Researcher: The target is a Cro/Cl family transcriptional regulator from Bacillota: MLNHKMKIARMEKGYTQQQLAQKIGITRQTISLIEKGAYNPSLKLCMEICYELEKTLDQLFWIDKEGD

The starting nanobody, numbered sequentially along the chain, is: QVQLVESGGGLVQAGGSLRLSCAVSGRTEYIETGGWFRQAPGKEREFVAGILWDDDFTYVADSAKGRFTISRDNAKNSVYLQMDSLKPEDTALYYCAAWIDPDDVDDPPLRDRLYWGQGTQVTVSS

In silico complex, binder last:
Amino acid sequence: MLNHKMKIARMEKGYTQQQLAQKIGITRQTISLIEKGAYNPSLKLCMEICYELEKTLDQLFWIDKEGD
Amino acid sequence: QVQLVESGGGLVQAGGSLRLSCAVSGRTEYIETGGWFRQAPGKEREFVAGILWDDDFTYVADSAKGRFTISRDNAKNSVYLQMDSLKPEDTALYYCAAWIDPDDVDDPPLRDRLYWGQGTQVTVSS
Repeated sequence: MLNHKMKIARMEKGYTQQQLAQKIGITRQTISLIEKGAYNPSLKLCMEICYELEKTLDQLFWIDKEGD
Repeated sequence: QVQLVESGGGLVQAGGSLRLSCAVSGRTEYIETGGWFRQAPGKEREFVAGILWDDDFTYVADSAKGRFTISRDNAKNSVYLQMDSLKPEDTALYYCAAWIDPDDVDDPPLRDRLYWGQGTQVTVSS
């Protein structure tokens, strides 16, 4: 399931996937997999993404239970 | 490689409407997202609205929610920002932006790119 909220938050910052990956210290491919919903990051990684994108966990990673 | 040209800016009275257009040309087949940013004098550039190319999912920043609508026309390779109920604080230089989807591109120079237009001025008088 695509993570639209993370992709939009990255867009808000004007970042490419590579720029975000470099700032967090992970690979661009990992960012791509997270945004596609193909990789579930650890809580620590979720928090690092949230700090960099200036968002909260619920803004980026909350799964709407009504949508499934 | 990807060129963006904004148009549709101008002077409008508060409460009025404008529609900004962004013509996208060049290697457009791999665009991931399009968006609009703005920058008022003395302020940092801020995000206004974005649209995801595959499913047309849209998002509008809180400052413009309910007033601005982003859309696209694939046949014309264009992105639009419909701005309604304009306020003087919407006065800014508006920039179109486009992101290239790096997973669909075999050409490394094009991978993971962000392109900007030159901007179009919107001025809202009170």

All structures and binding effects here come from a prediction model, not from laboratory measurement.

The first step pairs L52->S and F57->A in the binder's CDR2. L52 lies against the target's H4 and K7, and F57 against H4. What happens?

Modeller: The pair is predicted to weaken binding, so the starting design remains the baseline. The model cannot place the nanobody reliably. Shrinking both side chains probably removes too much nonpolar cover from this target helix, though their shares can't be separated.

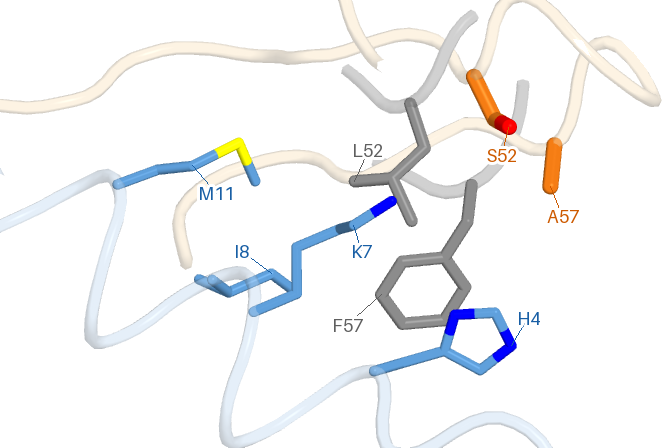
L52->S and F57->A near the target's H4, K7, I8 and M11, with old side chains gray, new ones orange and target residues blue. Dashes in these pictures mark polar contacts in a single prediction; the text follows the consensus of the predictions, so the two can differ.

Researcher: What about F57->H alone, changing the ring beside the target's H4?

Modeller: Predicted binding is about the same, and the baseline stays. H57 makes no consistent contact, and the binder's D55 loses its hydrogen bond to H4. Neither interaction appears essential.

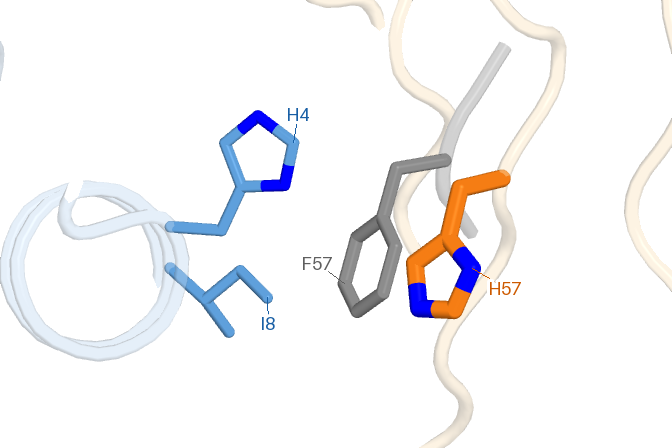
F57->H beside the target's H4 and I8.

Researcher: Next come G50->R in CDR2 and P102->L in CDR3. G50 grazes the target's M11, while P102 rests against its Q17 and R28.

Modeller: This design is far less likely to bind, by the model, and is dropped. No dependable pose emerges. Arginine may not fit where glycine sat, but losing proline's rigidity could also matter.

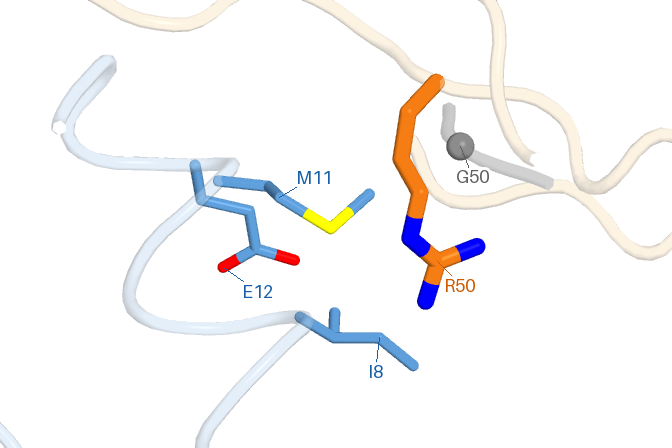
G50->R near the target's I8, M11 and E12.

Researcher: And G50->N with Y59->F, both in CDR2? G50 just reaches the target's M11. Y59 touches its I8 and E12, hydrogen-bonding to E12.

Modeller: The predicted effect is negative, so neither is kept. The binding arrangement becomes uncertain. Crowding at position 50 is a plausible cause, although this pair doesn't separate it from the loss of tyrosine's hydroxyl.

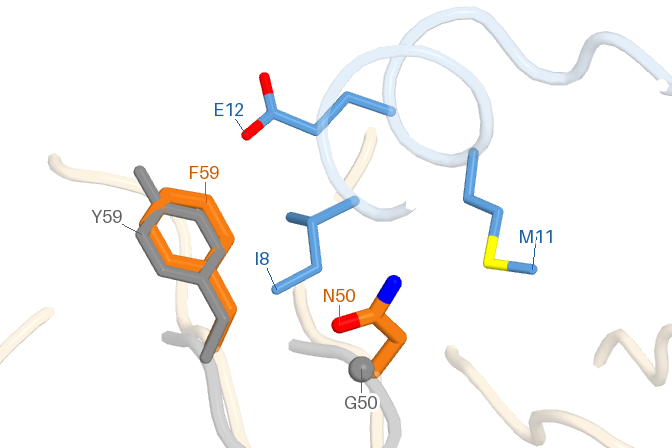
Y59->F and G50->N by the target's I8, M11 and E12.

Researcher: Suppose the only swap is Y59->E, replacing that same neighbour of the target's I8 and E12.

Modeller: Predicted binding hardly changes, and the baseline stands. E59 still touches I8 but puts a negative charge near E12. The binder's F37 gains contact with M11 as T33 and F47 lose it, so local adjustment may absorb the change.

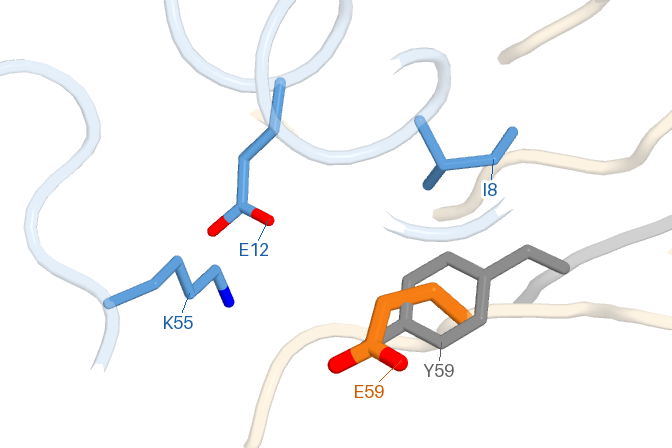
Y59->E with the target's I8, E12 and K55.

Researcher: How about G34->R in CDR1 with L114->H in CDR3? G34 brushes the target's M11, and L114 sits against its G14.

Modeller: The predicted effect is neutral, and neither is adopted. R34 still only skims M11, while H114 meets T16. The binder's W99 gains contact with Y15, and its D103 loses a salt bridge to R28. Gains and losses may cancel.

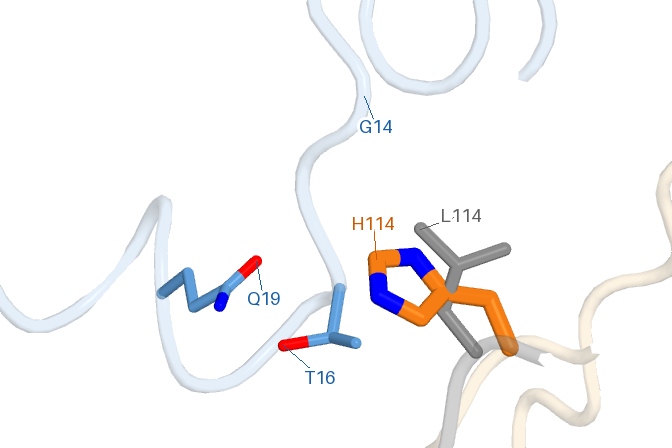
L114->H near the target's G14, T16 and Q19.

Researcher: Now take L52->F with W99->F in CDR3. L52 contacts the target's H4 and K7. W99 lies on M11 and hydrogen-bonds to the backbone of Y15.

Modeller: The design is about as likely to bind, by the model, so the baseline holds. F52 adds contact with I8. F99 touches M11 and G14 but has no donor for the hydrogen bond. Both positions remain hydrophobic, which may explain the tolerance.

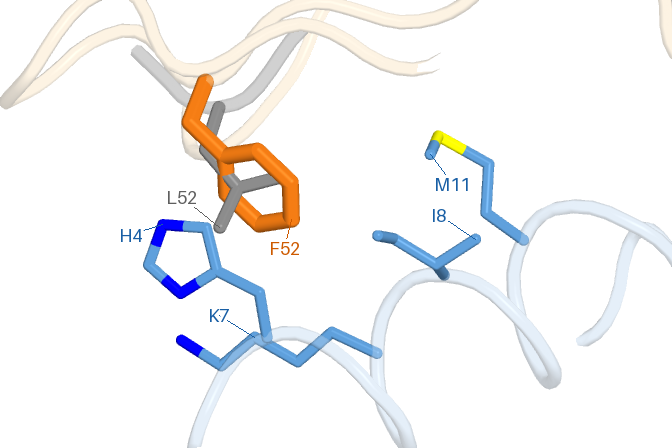
L52->F beside the target's H4, K7, I8 and M11.

Researcher: What does L52->I do on its own, at that spot against the target's H4 and K7?

Modeller: It is predicted to strengthen binding and enters the baseline. I52 touches the same residues, and the binder's Y59 loses its hydrogen bond to E12, so the contacts don't explain the gain. Isoleucine's branching near the backbone may fit better or steady the strand.

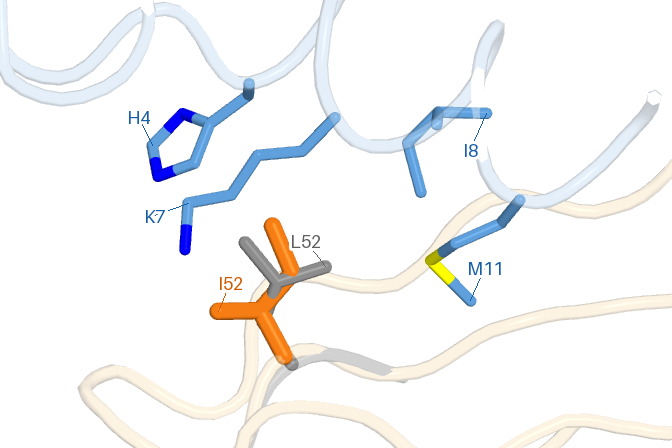
L52->I beside the target's H4, K7, I8 and M11.

Researcher: The next step combines W99->Y and P102->E. W99 meets the target's M11 and Y15 backbone, and P102 its Q17 and R28.

Modeller: Predicted binding stays roughly level, and the pair is set aside. The nanobody shifts: Y99 now contacts R10, T16 and Q17, while E102 finds no lasting partner. The altered pose seems to trade one set of contacts for a comparable one.

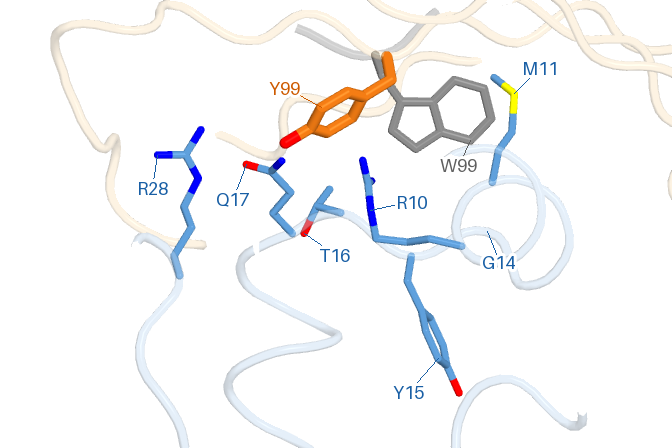
W99->Y among the target's R10, M11, G14, Y15, T16, Q17 and R28.

Researcher: What if P102->E comes with D104->K instead? P102 touches the target's Q17 and R28, while D104, also in CDR3, has no regular contact.

Modeller: The predicted effect is strongly positive, and both join the baseline. E102 lies against T16, Q17 and R28 and hydrogen-bonds to the backbone of Q17 and Q18. Those residues begin a helix, where exposed backbone NH groups suit a carboxylate. The binder's Y59 also regains its bond to E12.

K104 has no stable partner but might ease repulsion within this acidic loop. Since glutamate brought no gain alongside Y99, its benefit probably depends on context, and neither swap earns sole credit.

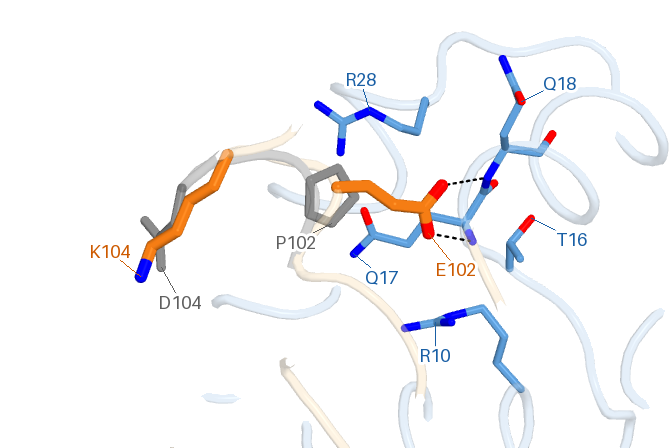
P102->E and D104->K with the target's R10, T16, Q17, Q18 and R28.

Researcher: Consider R113->L in CDR3. In this baseline, R113 touches the target's T16 and Q18, hydrogen-bonds to Q18 and sits near the similarly charged R28.

Modeller: There is little predicted change, so arginine stays. L113 keeps contact with T16 and Q18. Losing the hydrogen bond may be offset by removing the repulsion.

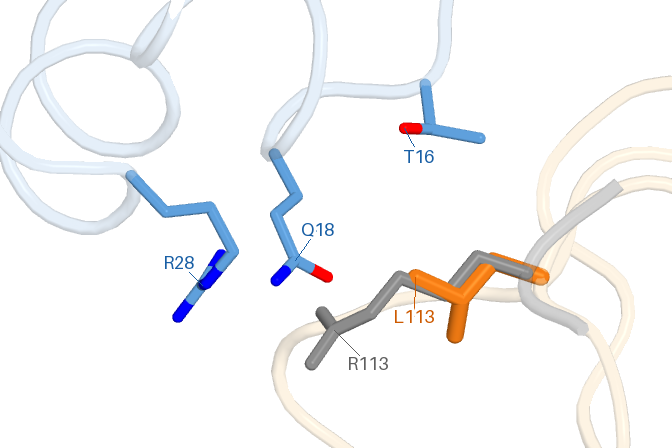
R113->L by the target's T16, Q18 and R28.

Researcher: And D55->E in CDR2, where the aspartate hydrogen-bonds to the target's H4?

Modeller: The model expects similar binding, and the swap isn't retained. E55 keeps the bond and also leans against H4. Either length of acidic side chain apparently reaches the histidine.

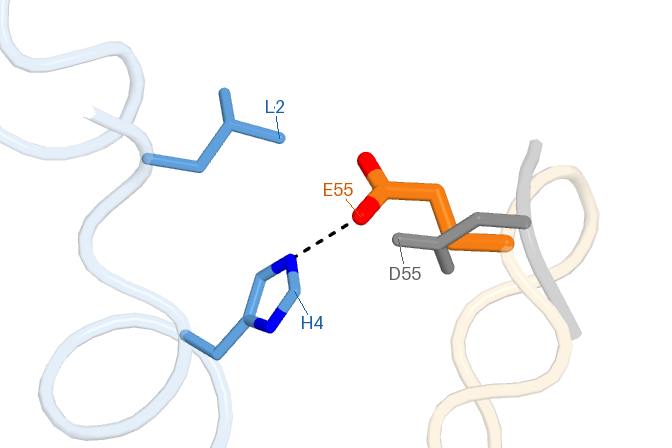
D55->E near the target's L2 and H4.

Researcher: Then there is T33->I in CDR1 with G50->L. T33 rests on the target's M11, which G50 only grazes.

Modeller: Together they are predicted to weaken binding greatly and are discarded. I33 touches M11, and L50 reaches I8 and M11. However, the binder's F47 loses M11, I52 loses K7, and W99 loses its bond to Y15. Extra bulk around the methionine probably displaces existing contacts, with either swap potentially responsible.

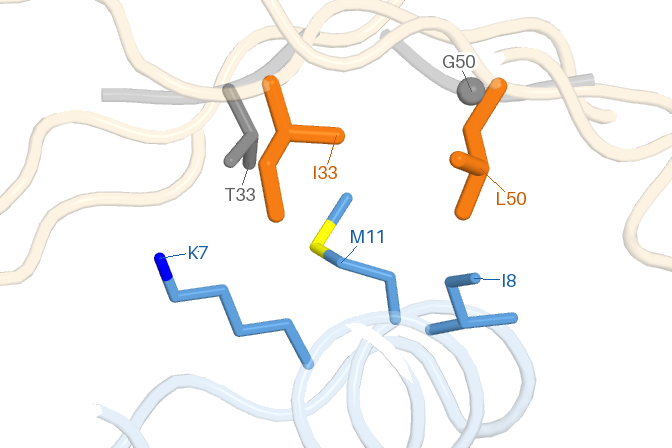
T33->I and G50->L around the target's K7, I8 and M11.

Researcher: What about Y59->F by itself? The tyrosine currently touches the target's I8 and E12, with a hydrogen bond to E12.

Modeller: The predicted effect is neutral, leaving the baseline unchanged. F59 contacts I8 and M11, so the hydroxyl looks dispensable. That points toward G50->N as the problem in the earlier pairing, although the baseline was different then.

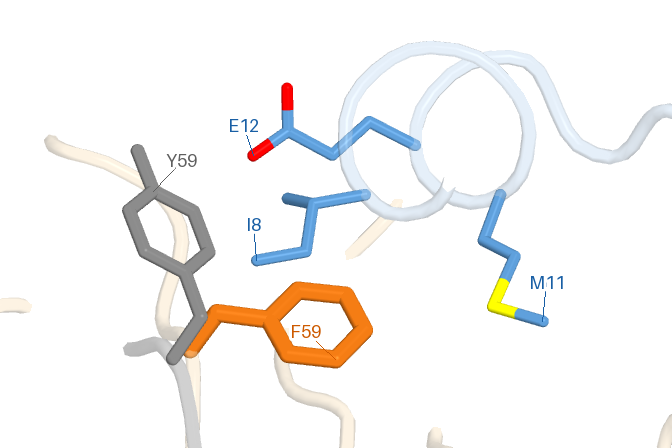
Y59->F beside the target's I8, M11 and E12.

Researcher: How does I52->R fare, replacing the isoleucine against the target's H4 and K7?

Modeller: Binding becomes much less likely, by the model, so isoleucine remains. R52 loses both contacts and brings positive charge near K7. The hydrogen bonds from the binder's D55 to H4 and Y59 to E12 also disappear. Repulsion and lost nonpolar contact are the likely causes.

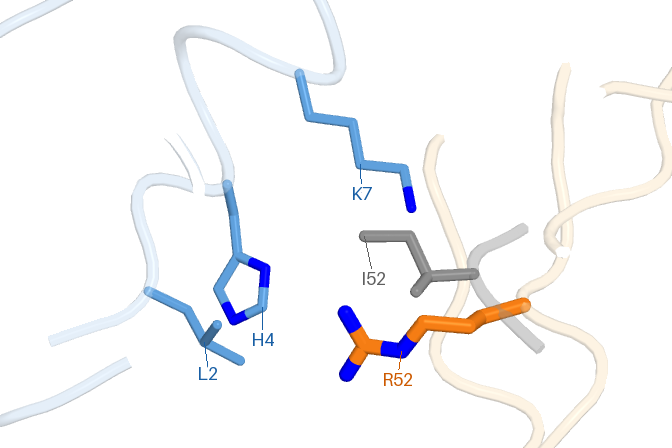
I52->R near the target's L2, H4 and K7.

Researcher: And E102->Y? The glutamate contacts the target's T16, Q17 and R28 and bonds to the Q17 and Q18 backbone.

Modeller: The predicted effect is strongly negative, and glutamate is kept. Y102 touches only R28, and the backbone bonds are gone. A bulky neutral ring apparently cannot replace the carboxylate at the helix end, which supports a substantial role for E102 in this baseline.

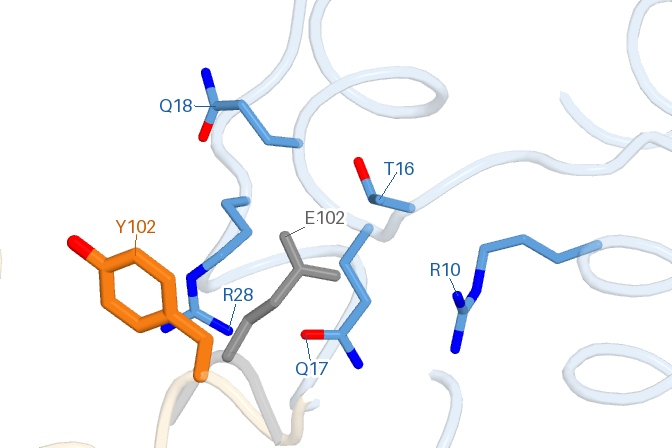
E102->Y with the target's R10, T16, Q17, Q18 and R28.

Researcher: Next, G34->R comes with G50->S. Both glycines make only slight contact with the target's M11.

Modeller: This is predicted to weaken binding, so both glycines stay. R34 has no persistent contact, S50 just skims M11, and the binder's R113 loses contact with T16 and Q18. G34->R was tolerated in another pairing, whereas every design replacing G50 has fared worse. That suggests position 50 needs glycine, though it is never changed alone.

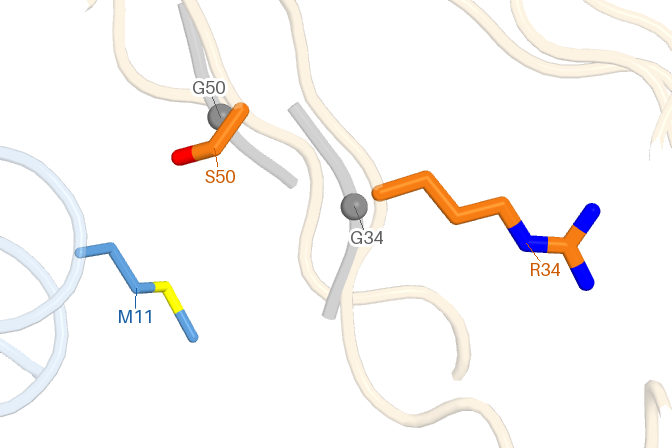
G50->S and G34->R near the target's M11.

Researcher: What happens with T33->S plus D54->E in CDR2? T33 touches the target's M11, while D54 has no consistent partner.

Modeller: The pair is predicted to strengthen binding and becomes the baseline. S33 keeps contact with M11, and E54 reaches L2. The binder's E32 gains a salt bridge to R10, though it also nears the negative E35, and Y59 loses contact with E12. Less bulk beside M11 and longer reach toward L2 could each help, but their contributions aren't isolated.

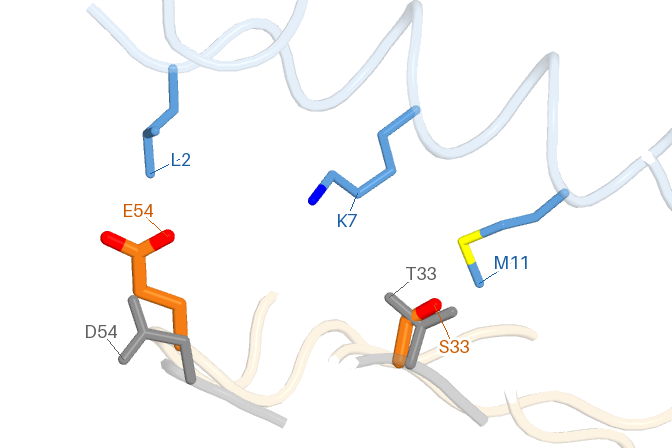
T33->S and D54->E with the target's L2, K7 and M11.

Researcher: Which design comes out best overall?

Modeller: The one carrying T33->S, L52->I, D54->E, P102->E and D104->K. It is far more likely to bind than the start, by the model, and its interface is predicted with confidence. Its sequence is: QVQLVESGGGLVQAGGSLRLSCAVSGRTEYIESGGWFRQAPGKEREFVAGIIWEDDFTYVADSAKGRFTISRDNAKNSVYLQMDSLKPEDTALYYCAAWIDEDKVDDPPLRDRLYWGQGTQVTVSS

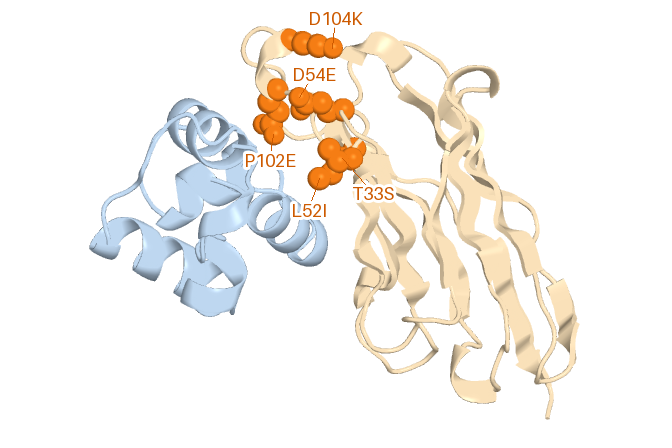
The whole final complex, with the target pale blue, the binder pale orange and side chains that differ from the start as orange spheres.

Researcher: So what does this target want from a binder?

Modeller: The predictions favor nonpolar cover over the target helix bearing H4, K7, I8 and M11. On the binder, isoleucine is the best residue tried at 52, with F57 and Y59 alongside it. F47 and W99 flank the target's M11, where a small residue at 33 and glycine at 50 seem to leave the necessary room.

They also favor acidic side chains nearby. The binder's E102, introduced with K104, bonds to the backbone of the target's Q17 and Q18. D103 pairs with the target's R28 and K36, and E32 with its K7 and R10, though those two binder positions are never varied. E54 reaches the target's L2, while binder positions 55, 57, 59 and 113 tolerate the single swaps tried.

The predictions argue against positive charge at 52, shrinking 52 and 57 together, crowding the target's M11 from position 50, and replacing the glutamate at 102 with a bulky ring.